Biochemist: The target is a KaiC-like domain-containing protein from Thermoprotei: MEASIRNALQKLDKLPARSTVLIQVGSDLPILRIHASVLSFLIERGFACIYINSMRPAFDLIDRFDFYSFKAREALMSGKLAIVDVISRSVEAPEMPNTVYISSPSDLSELQLGIERALSLISAEPGKTWLVLDGLSTLLVFNSTGGVMQFLIFFIGRLRALEFYGALFLFREGLEKDLESVIKQYVDIVVEI

The starting design is a 63-residue minibinder: MEERAAARRRRARIKRWMKRFIKMLEKQIKQAKKDDGDYSKLIYKRMELFLKILRREYREDEE

The predicted pose of the binder on its target:
């Protein structure tokens, strides 16, 4: 695992501007540790990051990232990180600074607007900004496949128009092969951990 | 000492919120099982895998 993470980070370091990357992760791996490693790496290299969070409430996510040696609270407070959180309001969790909250994981239109609002929470500059989507799993539980694919196409197109980098995390066994193939055609590179 | 007590209260609140999210997911997975034919099997397997991963992640928080 450590060698796979190191190898993946080296590939991210070499990407041309405006690249969108699919990061496939084995379902047996500690996903939040991997996310923390990627975000820490990007922020240490001077990028600003927006992290779209759908796996646990942001207030708890920050503690887990700190456990994995990513100082996410400091990044939020300094404007190097913003979070778009689609879960916390659904479970009545407390709010965090520099975080945009979506009422429900089933509202993809609100999510699109929330991502736009999050851009004002960081110094979002072309070639110096990453948008990181933590996965599609929660969205696919609460939305149609077609709806999620339309969101993803918009997401990638928006990144390219703004000259931002993009990362999408997926579990290797997390999608049907046909759907996975379509996603691979929209991204610029596939990285495996 | 107050920091340790506050940390315990925070962890207890975190467990409550995680439990709510897991229940929300289980409800949606149950509904997806009721709705459908052959495509539902693939969607269901994907959702169950995700739920298994989340439960593992939350269990590790207790350590």

Where does it sit?

Structural biologist: Its two helices cover a largely hydrophobic target surface including Met55, Pro57, Phe59, Val91, Val141 and Phe142, bordered by charged residues such as Arg56, Asp60, Arg64 and Glu176. All structures and outcomes here come from comparing computed predictions, not from measurements. Each mutant is compared with the template, the best design so far.

Biochemist: What does M24H do?

Structural biologist: Binder Met24, in the first helix, rests against target Ser90 and Phe142. The mutant probably ranks worse, so methionine stays. The model cannot place it reliably, but histidine may be too polar and rigid for that spot.

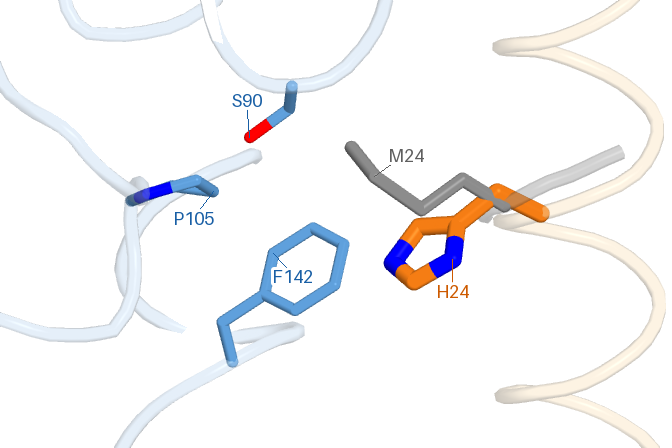
M24H near target Ser90, Pro105 and Phe142, with the old side chain gray, the new one orange and target residues blue. In every panel, a dashed line is a polar contact in that particular model; the discussion ignores those that don't recur across predictions.

Biochemist: And R46T, in the second helix?

Structural biologist: Binder Arg46 touches target Leu140 and forms a salt bridge with Glu176. The ranking hardly moves, and the template stands. Threonine hydrogen-bonds to the backbone of target Gly174, perhaps offsetting the lost bridge.

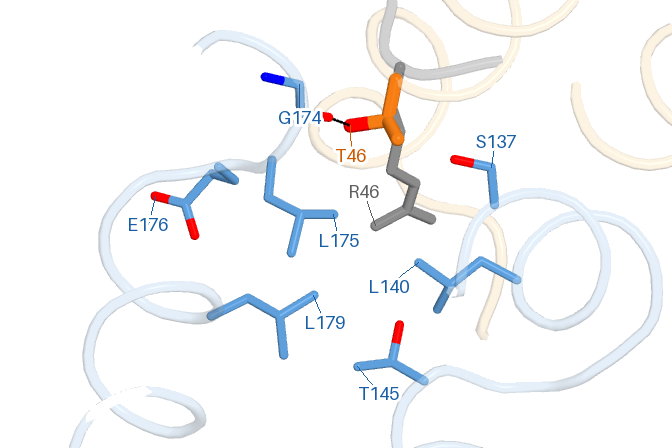
R46T with target Leu140, Gly174 and Glu176.

Biochemist: What about D61L?

Structural biologist: Asp61, in the binder's tail, pairs with target Arg56 and Arg64 but lies near the like-charged Asp60. This mutant ranks about the same and is not kept. Leucine finds no lasting contact, so losing both attraction and repulsion may even out.

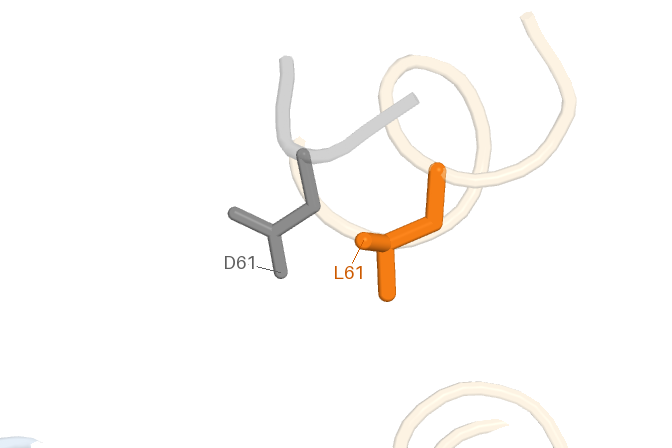
D61L, with no target residue close enough to show.

Biochemist: Suppose I43M comes with D61E?

Structural biologist: Binder Ile43 only grazes target Glu176, while Asp61 has those salt bridges. The pair ranks worse and is dropped. With no dependable pose, I cannot blame either swap.

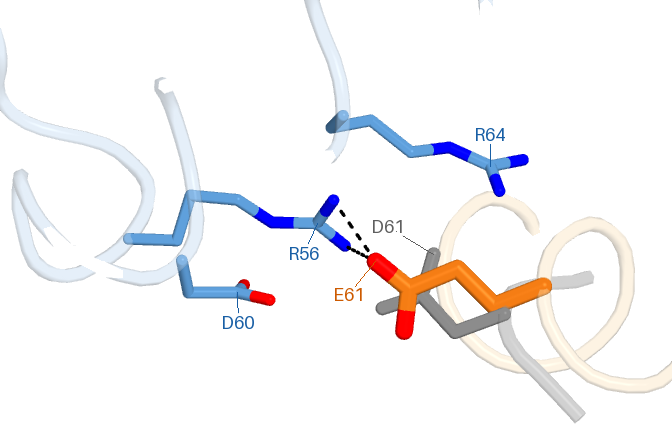
D61E beside target Arg56, Asp60 and Arg64.

Biochemist: How about I14Y with F50T?

Structural biologist: Binder Ile14 meets target Phe59 and Asp60, and binder Phe50 covers target Met55, Ser137 and Thr138. By the model, this mutant is less likely to bind, so the template holds. Its placement is uncertain. Tyrosine could crowd its neighbors, or threonine could leave a hydrophobic gap.

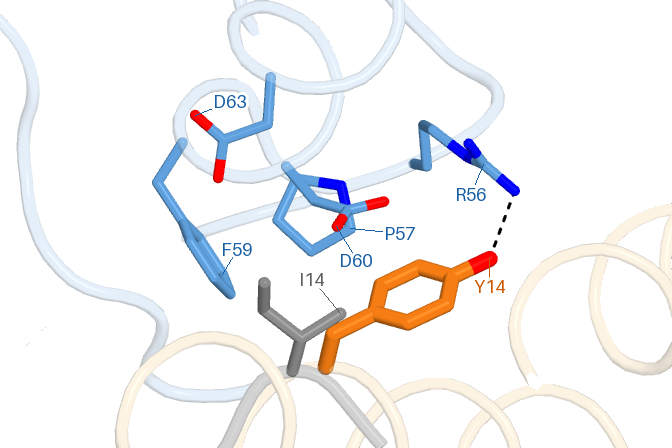
I14Y near target Phe59 and Asp60.

Biochemist: And F21L with L49T?

Structural biologist: Binder Phe21 lies against target Ile87 and Thr138, and binder Leu49 against target Ser27 and Glu173. The mutant ranks worse and is set aside. No clear pose emerges. Both swaps shrink nonpolar side chains, so either might loosen the fit.

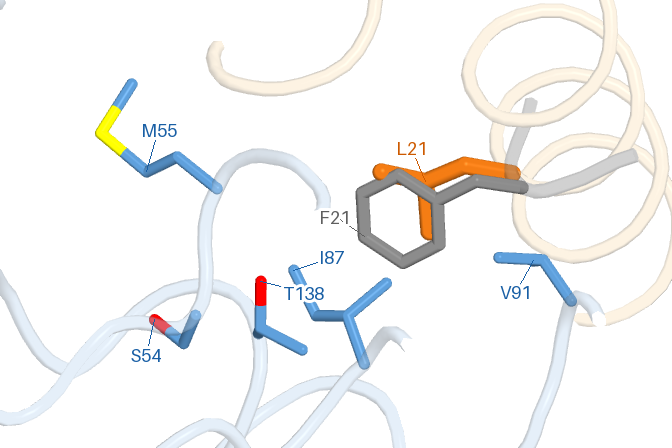
F21L among target Met55, Ile87 and Thr138.

Biochemist: What happens with D61G?

Structural biologist: Binder Asp61 still sits by target Arg56, Arg64 and Asp60. This mutant ranks better and becomes the template. The glycine backbone hydrogen-bonds to target Arg64. Since leucine also removes the charge without helping, glycine's flexibility may be what matters.

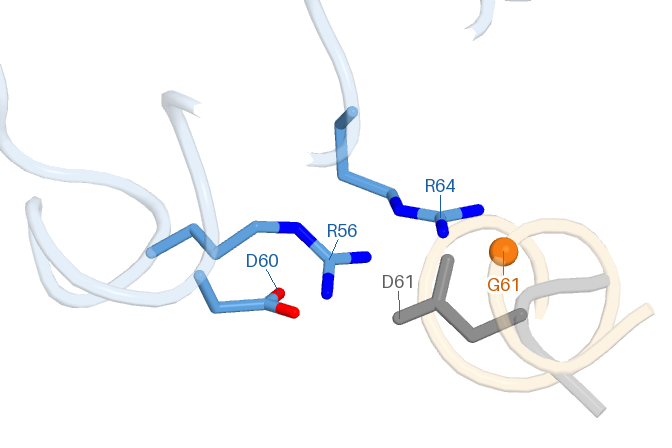
D61G beside target Arg56, Asp60 and Arg64.

Biochemist: How does W17K fare?

Structural biologist: Trp17, in the binder's first helix, lies across target Val91, Ala93 and Pro94. The mutant is far less likely to bind, by the model, so tryptophan stays. There is no trustworthy pose, but a slender, charged lysine presumably cannot replace a broad ring on that nonpolar patch.

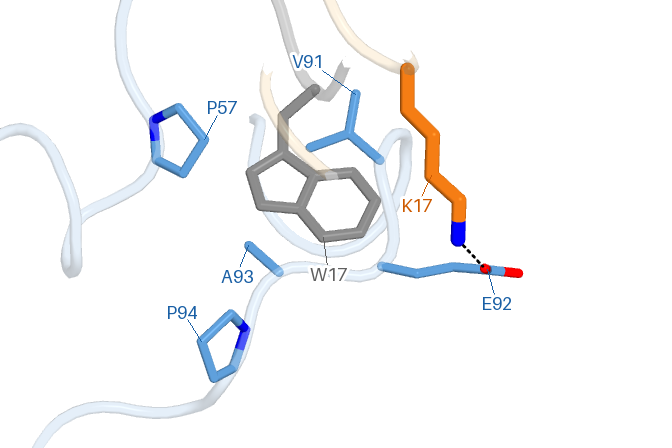
W17K near target Val91, Ala93 and Pro94.

Biochemist: And R56N, at the binder's own Arg56?

Structural biologist: That second-helix arginine hydrogen-bonds to the backbone of target Ser27 and Leu29 and touches Asp28. The mutant ranks far worse and is discarded. It cannot be placed with confidence; asparagine may be too short to reach those backbone groups.

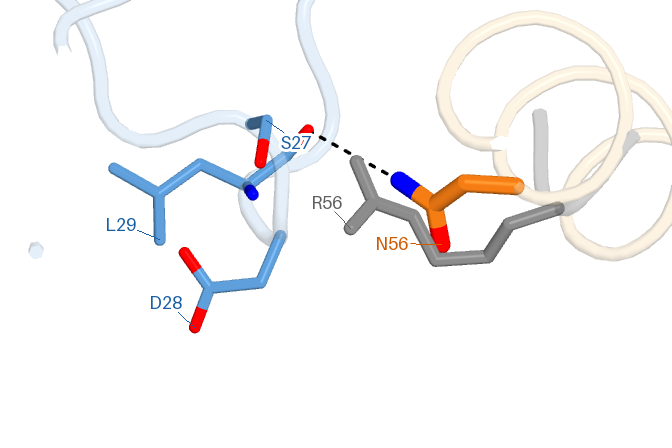
R56N with target Ser27, Asp28 and Leu29.

Biochemist: What of I14A together with F21W?

Structural biologist: In this template, binder Ile14 touches target Asp60, and binder Phe21 touches target Met55, Ile87 and Thr138. The model rates the mutant more likely to bind, and both swaps carry forward. Ala14 contacts target Phe59 and Asp60. Trp21 hydrogen-bonds to the backbone of target Met55 and extends to Pro57, Val91 and Phe142. Its larger ring, with an NH donor, plausibly suits the pocket, though neither swap is tested alone.

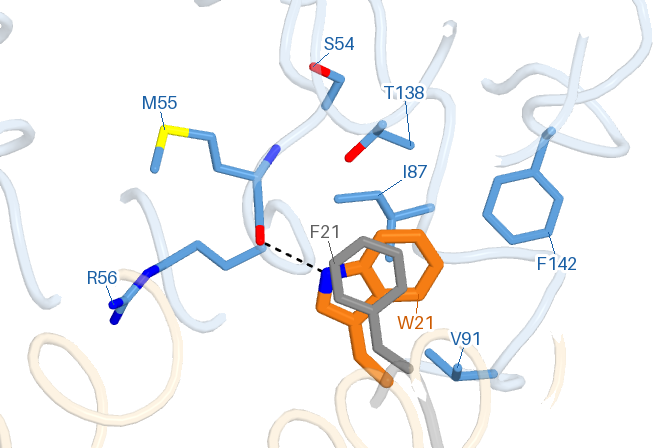
F21W among target Met55, Ile87, Val91, Thr138 and Phe142.

Biochemist: What does A32R do?

Structural biologist: Ala32, late in the binder's first helix, has no stable partner on the target. The mutant ranks better and takes over as template. Arginine hydrogen-bonds to the backbone of target Leu140, Val141 and Asn143, so its reach likely extends the interface. Meanwhile, binder Gln28 gains a bond to the target's Val141 backbone, and binder Arg46 trades its salt bridge for a bond to the target's Glu173 backbone.

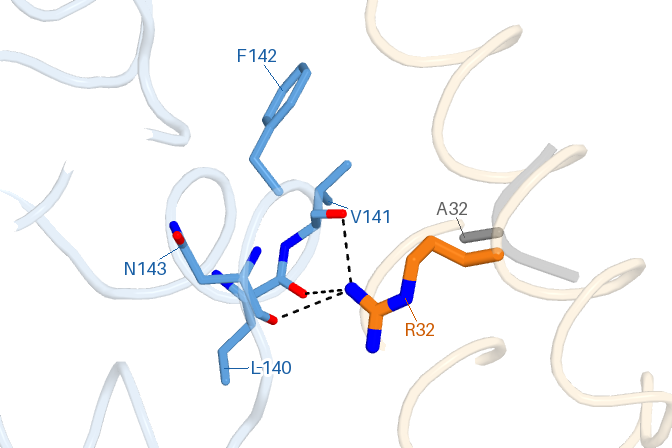
A32R beside target Leu140, Val141, Phe142 and Asn143.

Biochemist: And R10D with I53E?

Structural biologist: Binder Arg10 forms a salt bridge with target Asp63, while binder Ile53 leans on target Ser27 and Phe171. This pair ranks better, giving a new template. The binder shifts: Asp10 has no steady partner, Glu53 pairs with target Arg56, and Trp17 hydrogen-bonds to target Asp60. The new charge pair may favor that seating, but the swaps' effects cannot be separated.

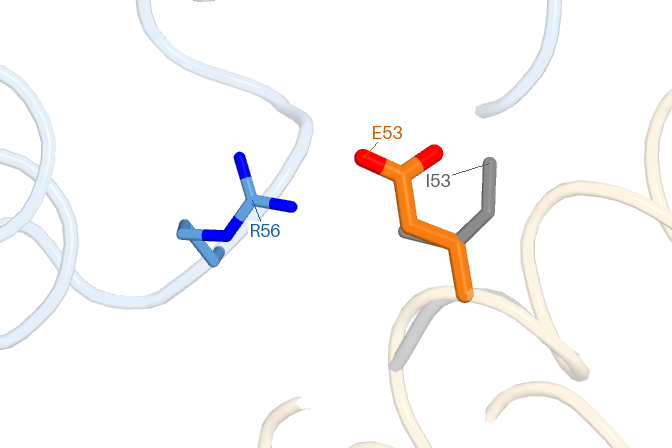
I53E with target Arg56.

Biochemist: What about E62Y?

Structural biologist: Glu62, in the binder's tail, makes no consistent target contact. By the model, the mutant is about as likely to bind, and the template is unchanged. Tyrosine touches and hydrogen-bonds to target Asp63, but a contact from a presumably mobile tail may add little.

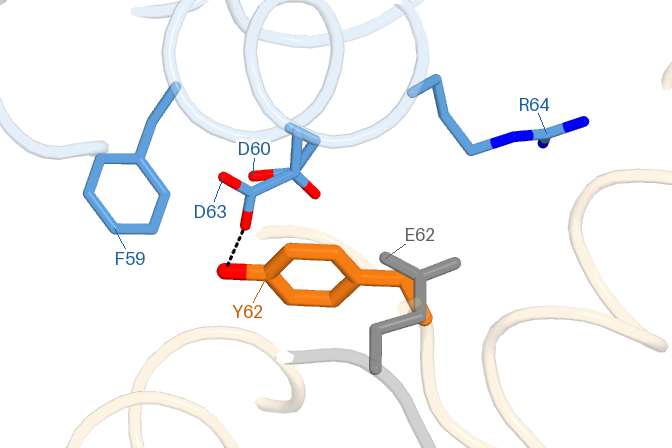
E62Y near target Phe59, Asp60, Asp63 and Arg64.

Biochemist: How do D10F and M47H fare together?

Structural biologist: Binder Asp10 has no regular partner, and Met47, in the second helix, rests on target Ser137 and Val141. The mutant ranks worse and is not adopted. Phe10 reaches target Phe59, and His47 hydrogen-bonds to target Ser137, but binder Trp17 loses touch with target Pro57, Asp60 and Val91. Those losses may outweigh the gains.

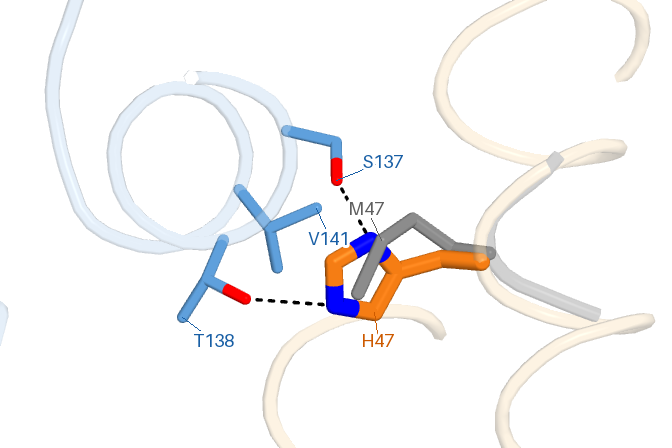
M47H, from the mutant with D10F, beside target Ser137, Thr138 and Val141.

Biochemist: And M47H with G61D?

Structural biologist: Binder Met47 has the same neighbors, while Gly61 now lacks a steady target contact. This mutant also ranks worse, leaving the template in place. His47 hydrogen-bonds to target Thr138, Asp61 finds no partner, and binder Trp17 again loses its bond to target Asp60. Histidine is the shared suspect, perhaps too polar beside target Val141, but it is never tested alone.

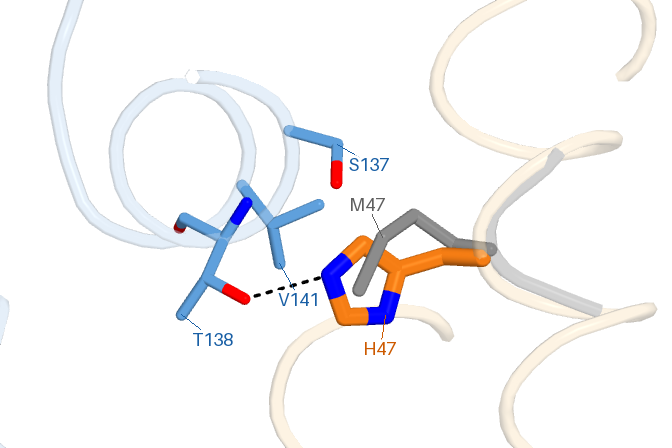
M47H, from the mutant with G61D, beside target Ser137, Thr138 and Val141.

Biochemist: Which design is best overall?

Structural biologist: The one carrying R10D, I14A, F21W, A32R, I53E and D61G, which ranks far better than the start and has a confidently predicted interface: MEERAAARRDRARAKRWMKRWIKMLEKQIKQRKKDDGDYSKLIYKRMELFLKELRREYREGEE

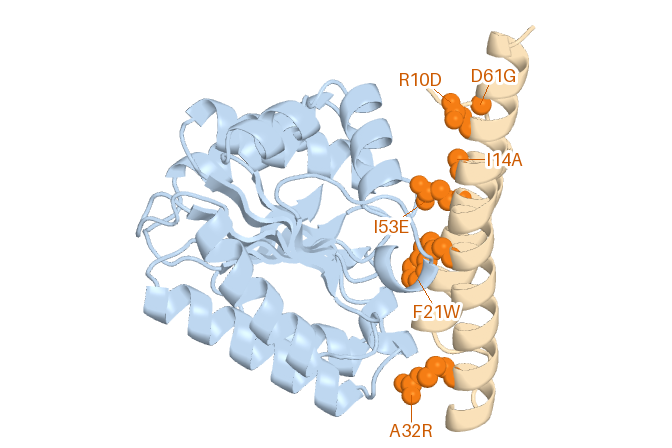
The final complex, with the target pale blue, the binder pale orange and side chains that differ from the start as orange spheres.

Biochemist: So what does this target want from a binder?

Structural biologist: The predictions favor a hydrophobic center with polar anchors around it. Binder Trp17 covers the target's Val91 to Pro94 stretch, and Trp21 fills the pocket by target Met55 while bonding to its backbone. Binder Met24, Met47 and Phe50 add nonpolar cover over target Phe142, Val141 and Met55, respectively.

At the edges, they favor arginine at binder position 32 to reach the backbone around target Leu140, glutamates at 53 and 57 facing the target's arginines, and a flexible glycine at 61. Binder Arg56 matters greatly before the pose shifts, though it is not among the final contacts.

They argue against lysine at binder position 17, asparagine at 56 and probably histidine at 24. More tentatively, since these swaps come only in pairs, they disfavor histidine at 47 and smaller side chains in place of the aromatics at 21 and 50. Extra hydrogen bonds appear to be a poor trade when they come with a disturbed hydrophobic center.